The target is a Myb/SANT-like domain-containing protein from Salvia splendens: MNPNFKAQHEYFYHDGWTPEMDSIILSSLLREKKAHNFEGIVIPVEFLYEAEATLEEDIGVRVNRDDIYNRLLFLERRYRSFKGIVEHAGTRWDKPSNKVFASEKTWAALLKASEFLGAYIVDGEPEYKQMQMMFGGEGLQLENNEDVITIFDTTLEAEFDDTMCSGKAHVTG

The starting binder is a nanobody of 114 residues: QVQLVESGGGLVQAGGSLRLSCAASGSISSIYIMGWYRQAPGKQRELVAAIRSNGRIKYADSVKGRFTLSRDNAKNTVYLQMNSLKPEDTAVYYCNVLSGNRYWGQGTQVTVSS

Computed backbone of the complex, before any changes:
């Protein structure tokens, strides 16, 4: 009964970061994109400053633009990781429960390639809907980042995405 | 379309002051962000100060307390008062509007001599 697995919050929330902060950052950026009918692909720094202000105004948290930028790198890693899991052969994402079902063999293979994927064994990505709107397709990119894929800088994540997008035994939607 | 015309740049001694102005014309949404970026040789363009349509202003940490952004809504013009200028403030300063798209002025040179 006492599993050696880390709980999802142990993967996601350290150095004072909370689920509420992540939700506010993502919703603030999406609200700014919509409000300005923004058509660019690089996140304007003005949107990061608005997220900074919103965190302070709404929950009294002071983080600067650079901290928000670094958090967004991590949120994008979470997005790409979860997307890779749900697109992997042998997984089934149950959207109502936000859980991914797979055999122990499939999970063992995923975890062997990346320990971080352990964050999703019990529960899916809590911010996935907002993350899809923010990072999906081409999505918005962080300033001075030419290649969103390089943010995930692991062979599995790149190889994982290629495998799932190859069309071999790919589940259609 | 939005057109931006900057003025007010020049050469100034360290410790001196300059005032930049930027007049916007064309169609600007009621929701916008307007302000100033700068780019020094060999550096990336960086935000200096921005004002939102709701009046909120944000300054870069490097200029906070020395620069003041203000707006004249009747003229669709923003002003950047730059005090206590330092050689590191030397750059081309670009007016910028974010309203659907991002629009740039042609830039005005500010040179601060030591």
């Amino acid at each position: 009964m006492n599993p050696n697995f880390k709980a999802q919050h142990e993967y996601f929330y350290h150095d004072g970061w909370t689920p509420e902060m992540d939700s506010i950052i993502l919703s603030s950026l999406l609200r700014e994109k919509k409000a300005h009918n923004f058509e660019g692909i690089v996140i304007p720094v003005e949107f990061l400053y608005e997220a900074e202000a919103t965190l302070e105004e709404d929950i009294g948290v002071r983080v600067n633009r650079d901290d928000i930028y670094n958090r967004l790198l991590f949120l994008e890693r979470r997005y790409r990781s979860f997307k890779g899991i749900v697109e992997h052969a042998g997984t089934r994402w149950d959207k109502p429960s936000n859980k991914v079902f797979a055999s122990e063999k499939t999970w063992a293979a995923l975890l062997k390639a990346s320990e971080f994927l352990g964050a999703y064994i019990v529960d899916g990505e809590p911010e996935y809907k907002q993350m899809q709107m923010m990072f999906g397709g081409e999505g918005l990119q962080l300033e001075n980042n030419e290649d969103v894929i390089t943010i995930f800088d692991t062979t599995l994540e790149a190889e994982f995405d290629d495998t799932m997008c190859s069309g071999k035994a790919h589940v259609t939607g | 379309q939005v057109q931006l015309v900057e003025s007010g740049g020049g050469l100034v001694q360290a410790g001196g002051s300059l005032r930049l102005s930027c007049a916007a014309s064309g169609s600007i949404s009621s929701i916008y962000i307007m302000g100033w970026y700068r780019q020094a040789p060999g550096k990336q363009r960086e935000l200096v100060a921005a004002i939102r349509s709701n009046g909120r202003i944000k300054y870069a940490d490097s200029v906070k307390g020395r620069f003041t952004l203000s707006r004249d809504n009747a003229k669709n013009t923003v002003y950047l008062q730059m005090n206590s200028l330092k050689p590191e403030d030397t750059a081309v300063y670009y007016c910028n509007v974010l309203s659907g798209n991002r629009y740039w002025g042609q830039g005005t040179q500010v040179t601060v001599s030591s």

The site is largely helical and acidic. Target glutamates, including Glu32, Glu46, Glu50, Glu52 and Glu57, lie among the rings of His36, Phe38, Pro44, Phe47 and Tyr49. The nanobody meets it with framework residues and its three binding loops, CDR1 to CDR3. Numbering is sequential along each chain and follows no antibody scheme.

Every structure and binding effect here is computed, not measured. Each variant is made from and compared with the incumbent, the best design so far.

## Variant 1: CDR2 and CDR3

Is the interaction likely to be reinforced by Arg52→Lys/Gly100→Ile? No, it is likely to be badly undermined. Binder Arg52 forms salt bridges with target Glu32 and Glu50, while Gly100 makes backbone-to-backbone hydrogen bonds with target His36 and Glu39. The variant cannot be placed reliably on the target, and the mutations' effects cannot be separated here.

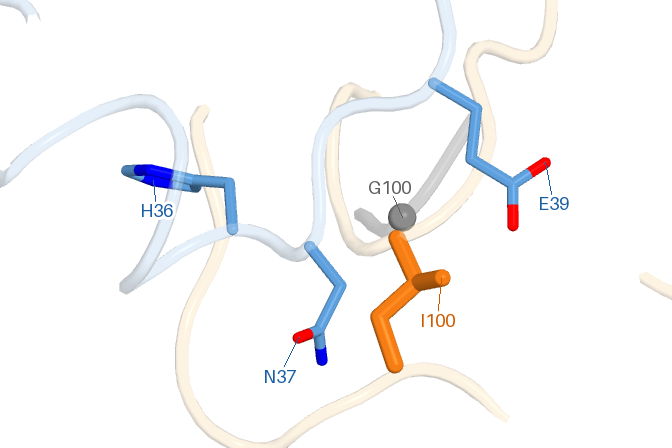
Gly100→Ile is overlaid on the incumbent's pose near target His36, Asn37 and Glu39, with the old residue gray, the new orange and the target blue. Here and below, any dashes link polar atoms that lie close in one sampled model; the description keeps to bonds found in a majority of the models.

## Variant 2: Position 33

Would dropping Ile33→Leu from the panel mean missing a better binder? No, predicted binding declines steeply. In CDR1, Ile33 rests against target His36, Glu46 and Phe47, whereas leucine yields no dependable pose. Both are hydrophobic and equal in size, so the branching of the side chain probably matters.

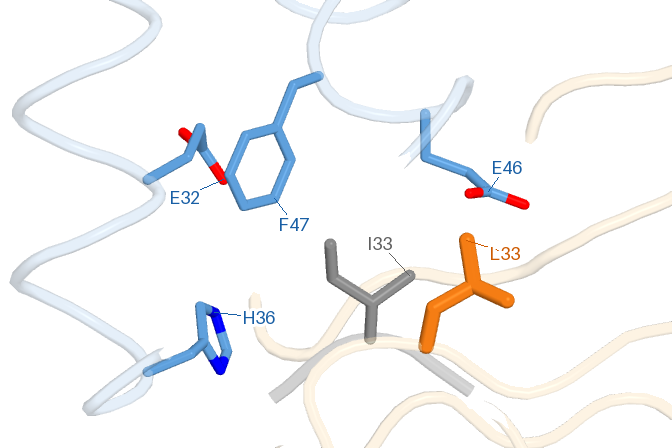
Ile33→Leu is shown with target Glu32, His36, Glu46 and Phe47.

## Variant 3: CDR1 and CDR2

True or false: Ile31→Thr/Arg56→Ile would favor binding? False; predicted binding is about the same, and the incumbent stays. Threonine keeps isoleucine's contacts with target Ala35 and His36. Binder position 56 gives up salt bridges to target Glu50 and Glu57, and binder Arg52 also loses Glu50. The contacts do not explain why this costs so little.

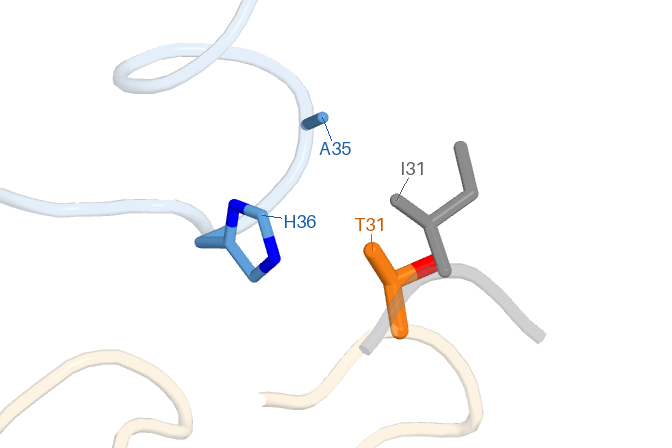
Ile31→Thr is shown beside target Ala35 and His36.

## Variant 4: Positions 100 and 102

Does Gly100→Arg/Arg102→Phe hurt binding? Yes, it is predicted to hurt greatly. No trustworthy pose emerges. In CDR3, phenylalanine cannot reproduce Arg102's salt bridge to target Glu46, and arginine may crowd the backbone pairing at binder position 100. Either could contribute.

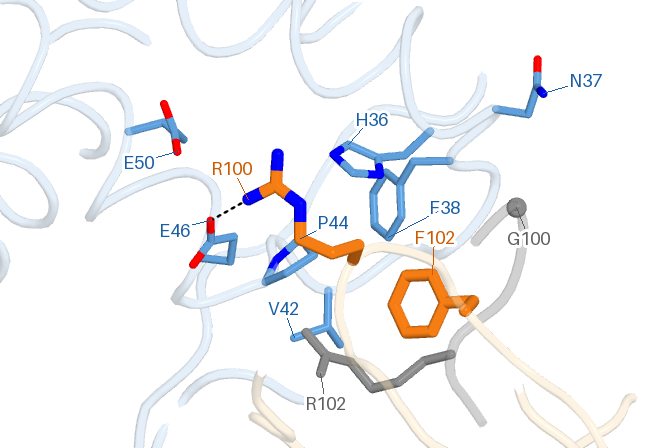
Gly100→Arg/Arg102→Phe is shown with target residues including His36, Phe38, Pro44 and Glu46.

## Variant 5: Positions 31 and 98

Is Ile31→Phe/Leu98→Gln likely to strengthen the interaction? No, it is expected to weaken it severely. Leu98 in CDR3 nestles among target His36, Phe38, Pro44 and Phe47, a mostly nonpolar patch that may suit an amide poorly. The binder also gains bulk near target Ala35, and without a reliable pose the cause remains open.

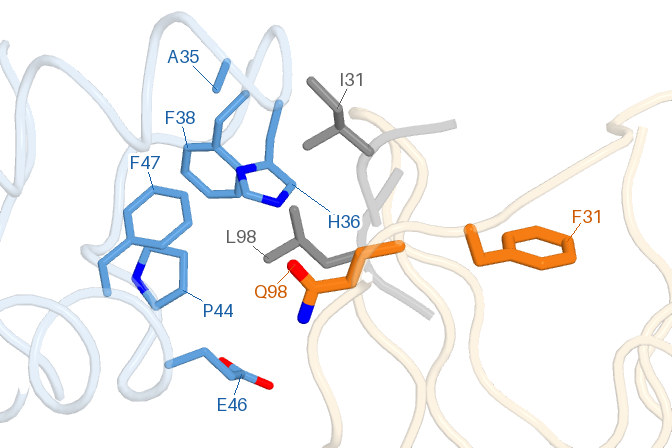
Ile31→Phe/Leu98→Gln is overlaid on the incumbent's pose near target Ala35, His36, Phe38, Pro44 and Phe47.

## Variant 6: Positions 32 and 98

If Tyr32→His/Leu98→Gly is set aside, is a better binder lost? No, computed binding falls sharply. Tyr32 in CDR1 only grazes target His36, while glycine removes the whole side chain that meets target Phe38, Pro44 and Phe47. No convincing pose results. Lost packing is a plausible cause, though neither mutation is isolated.

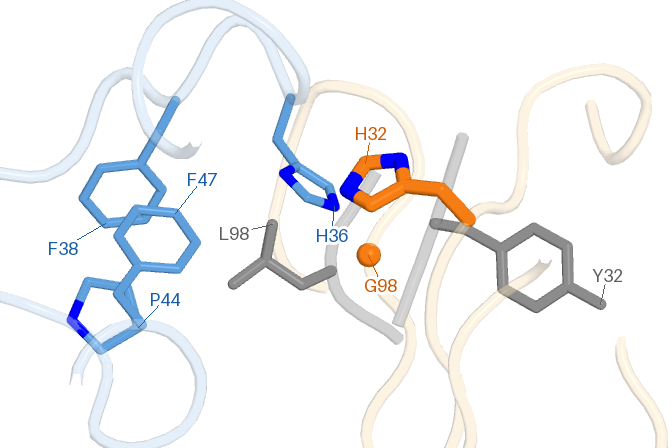
Tyr32→His/Leu98→Gly is overlaid on the incumbent's pose near target His36, Phe38, Pro44 and Phe47.

## Variant 7: Position 56

True or false: Arg56→Ala would favor binding? False; it is predicted to disfavor binding strongly. Alanine cannot form arginine's salt bridges to target Glu50 and Glu57, and the pose becomes uncertain. Yet uncharged isoleucine is tolerated here alongside binder Thr31, so side-chain size or context may matter as well as charge.

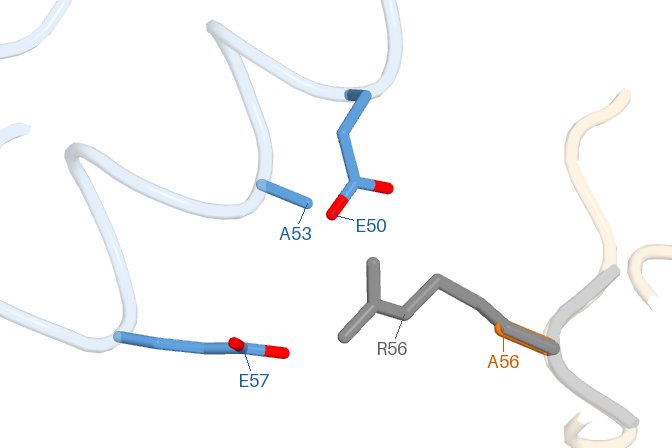
Arg56→Ala is overlaid on the incumbent's pose near target Glu50, Ala53 and Glu57.

## Variant 8: Position 98

Does Leu98→Asn hurt binding? Yes, the predicted loss is large. A polar amide replaces the hydrocarbon lying against target Phe38, Pro44 and Phe47, and no reliable pose remains. Since asparagine is only somewhat smaller than leucine, this suggests that the patch needs a nonpolar partner.

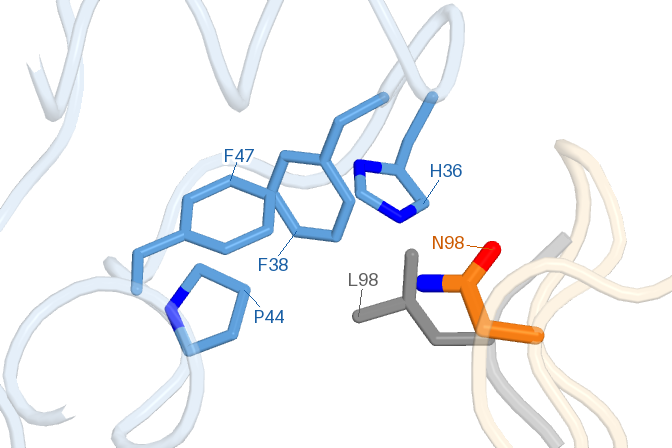
Leu98→Asn is overlaid on the incumbent's pose near target His36, Phe38, Pro44 and Phe47.

## Variant 9: Position 32

Is the interaction likely to be reinforced by Tyr32→Phe? No, it is likely left as is, and the mutation is not kept. Either ring just brushes target His36, so the tyrosine hydroxyl appears to add little.

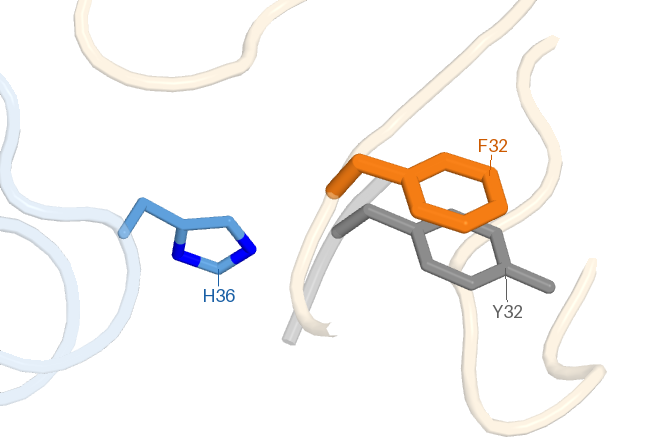
Tyr32→Phe is shown beside target His36.

## Variant 10: Position 100

Would leaving out Gly100→Arg mean missing a better binder? No, modelled binding is far weaker. Despite the site's acidity, the added positive charge brings no dependable pose. Glycine's small size and flexibility probably let CDR3 pair with the backbone of target His36 and Glu39.

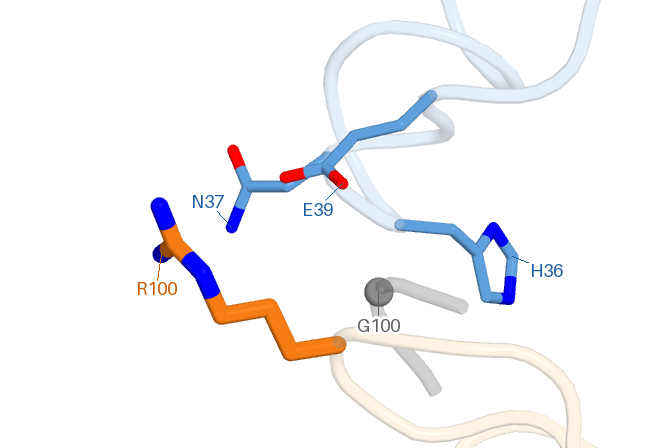
Gly100→Arg is overlaid on the incumbent's pose near target His36, Asn37 and Glu39.

## Variant 11: Position 52

True or false: Arg52→Asn would favor binding? True; predicted binding improves, and this variant becomes the incumbent. Arginine's salt bridges to target Glu32 and Glu50, and its hydrogen bond to the Glu46 backbone, give way to hydrogen bonds with Glu32, His36 and Glu50.

Nearby, binder Ser53 gains packing and a hydrogen bond with target His36, and binder Asn54 bonds to target Glu50, although binder Ile31 loses touch with target Ala35. The shorter side chain seems to let more of CDR2 engage, and this network may outweigh the salt bridges.

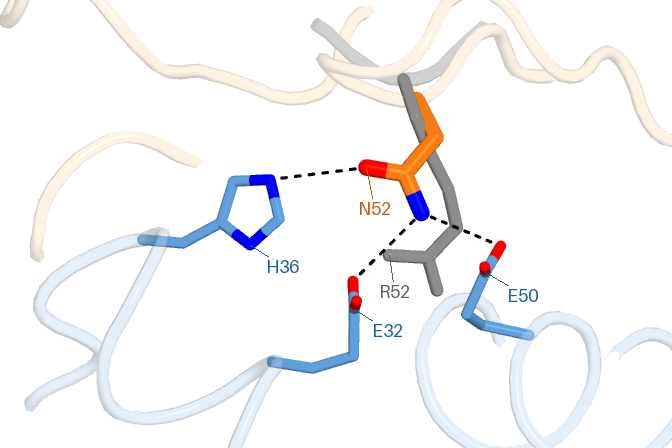
Arg52→Asn is shown with target Glu32, His36 and Glu50, the old binder overlaid on the new pose.

## Variant 12: Positions 31 and 58

Does Ile31→Arg/Lys58→Arg hurt binding? No, it is predicted to help, and both mutations join Asn52 in the incumbent. Where Ile31 presses on target His36, Arg31 only skims it and Ala35. In CDR2, Arg58 keeps lysine's contact with target Tyr49 and salt bridge to Glu52, while in CDR3 Leu98 loses target His36. These contacts do not explain the gain, though extra positive charge may suit the acidic site.

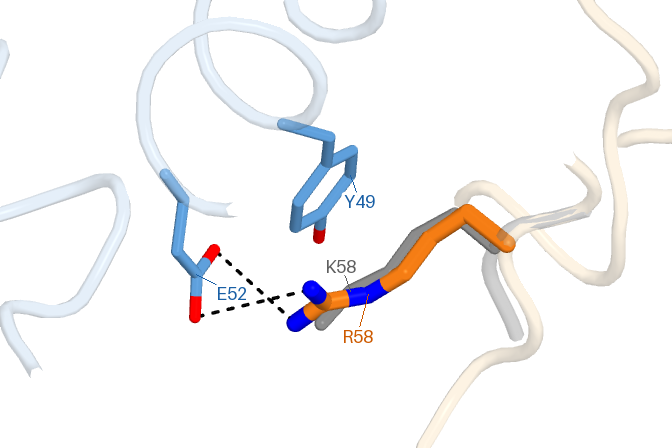
Lys58→Arg is shown with target Tyr49 and Glu52.

## Variant 13: Position 100

Is Gly100→Leu likely to reinforce the interaction? No, it is likely to undermine it severely. Glycine pairs with the backbone of target His36 and Glu39, whereas leucine gives no credible pose. With charged and nonpolar replacements faring alike, the constraint is probably space or backbone shape.

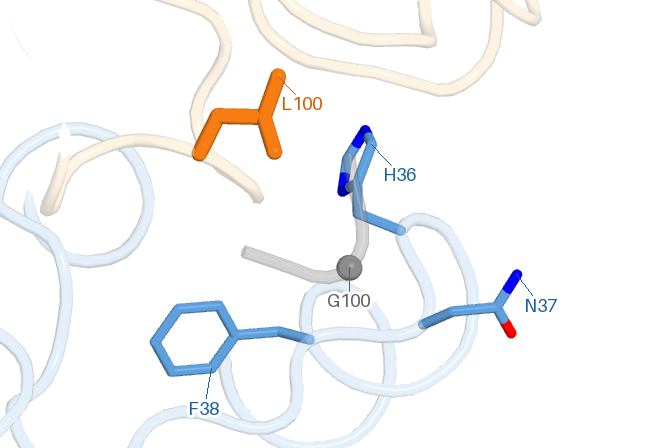
Gly100→Leu is overlaid on the incumbent's pose near target His36, Asn37 and Phe38.

## Variant 14: Position 31

Would dropping Arg31→Ile mean overlooking a better binder? No, predicted binding declines greatly. Isoleucine sits against target Ala35 and His36, which arginine hardly reaches, so packing does not explain the result. This reversal isolates a benefit of Arg31, perhaps longer-range attraction to the target's glutamates.

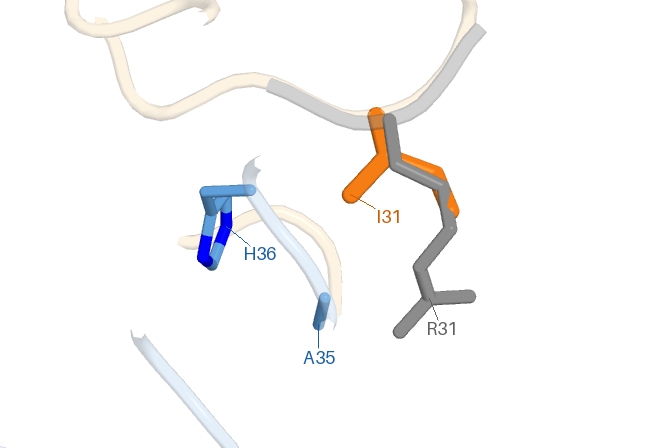
Arg31→Ile is shown beside target Ala35 and His36.

## Variant 15: Position 58

True or false: Arg58→Lys would favor binding? False; it is expected to disfavor binding. Both side chains lie against target Tyr49 and form a salt bridge with Glu52. Arginine's flat, broad guanidinium group may serve the ring and the carboxylate better than lysine's amine does.

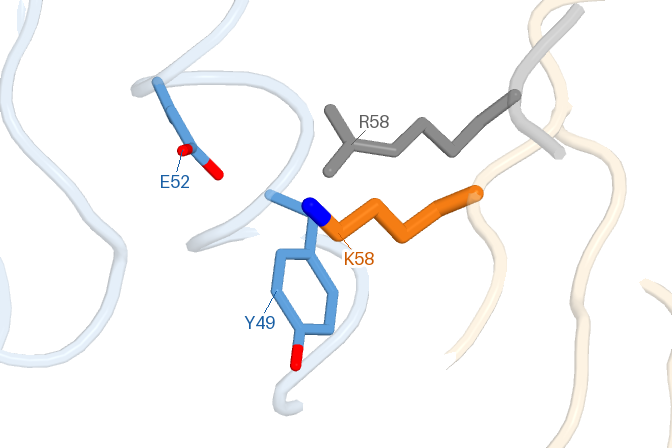
Arg58→Lys is shown with target Tyr49 and Glu52.

## Variant 16: Positions 32 and 98

Does Tyr32→Gln/Leu98→Val hurt binding? Yes, computed binding suffers badly. Binder position 32 still only grazes target His36. Valine keeps target Phe38 and Pro44 but misses Phe47. Binder Ser53 loses its hold on target His36, while binder Arg31 gains a backbone hydrogen bond there. Valine may be too short, although glutamine could share the blame.

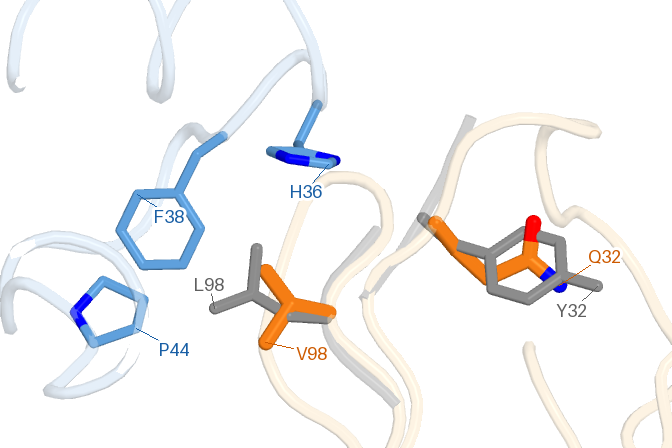
Tyr32→Gln/Leu98→Val is shown with target His36, Phe38 and Pro44, the old binder overlaid on the new pose.

## Variant 17: Positions 56 and 58

Is the interaction likely to be reinforced by Arg56→Ser/Arg58→Trp? No, it is likely undermined. Binder Arg56 lies along target Glu50 and Ala53 and pairs with the charges of Glu50 and Glu57, whereas serine scarcely reaches Glu50. Tryptophan keeps target Tyr49 but loses the Glu52 salt bridge. The missing charge pairs plausibly account for the decline.

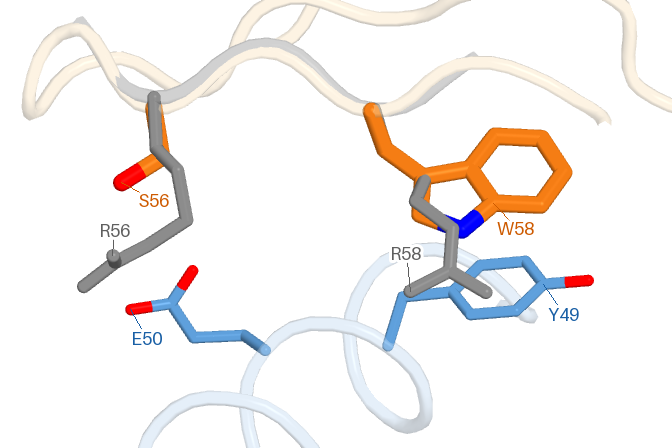
Arg56→Ser/Arg58→Trp is shown with target Tyr49 and Glu50, the old binder overlaid on the new pose.

## Variant 18: Positions 31 and 56

If Arg31→Thr/Arg56→Glu leaves the panel, is a better binder missed? No, predicted binding drops sharply. Binder Glu56 puts a negative charge beside target Glu50, formerly a salt-bridge partner. Binder Asn52 loses hydrogen bonds to target Glu32 and His36, and binder Ser53 loses its own to His36.

New contacts, including a hydrogen bond from binder Thr31 to the target Ala35 backbone and a salt bridge from binder Arg58 to target Glu50, do not compensate. Repulsion is a likely factor, as is the loss of Arg31.

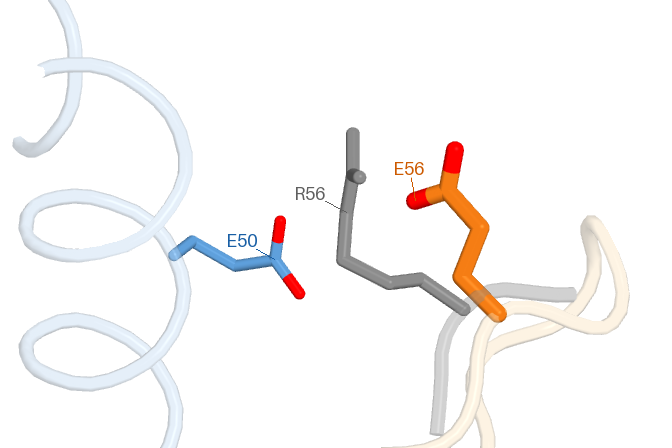
Arg56→Glu is shown beside target Glu50, the old binder overlaid on the new pose.

## What the target wants

The best design carries Ile31→Arg/Arg52→Asn/Lys58→Arg: QVQLVESGGGLVQAGGSLRLSCAASGSISSRYIMGWYRQAPGKQRELVAAINSNGRIRYADSVKGRFTLSRDNAKNTVYLQMNSLKPEDTAVYYCNVLSGNRYWGQGTQVTVSS

It is predicted to bind far better than the starting nanobody, with moderate confidence in the modelled interface.

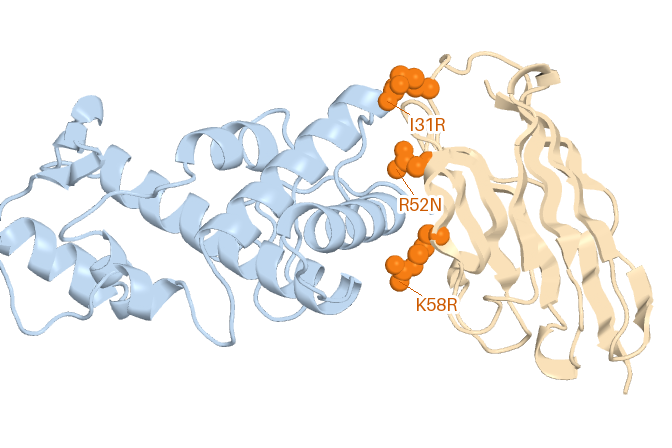
The final complex shows the target in pale blue and the binder in pale orange, with mutated side chains as orange spheres.

The predictions favor a binder with closely fitted nonpolar side chains: Ile33 against target His36, Glu46 and Phe47, and Leu98 against target Phe38, Pro44 and Phe47. They favor glycine at binder position 100 for backbone pairing, and a short polar asparagine at 52, which shares hydrogen bonding to the target with Ser53 and Asn54.

Around these, arginine is favored at binder position 56 for target Glu50 and Glu57, at 58 for target Tyr49 and Glu52, and at 31 despite little direct contact. Binder Tyr37 and Arg102 hold target Glu46, and binder Leu47 meets target Tyr49, though none is varied alone. Binder position 32 accepts tyrosine or phenylalanine.

On the binder, the predictions argue against bulk at 100, leucine at 33, a polar or possibly shorter residue at 98, and alanine or probably a negative charge at 56.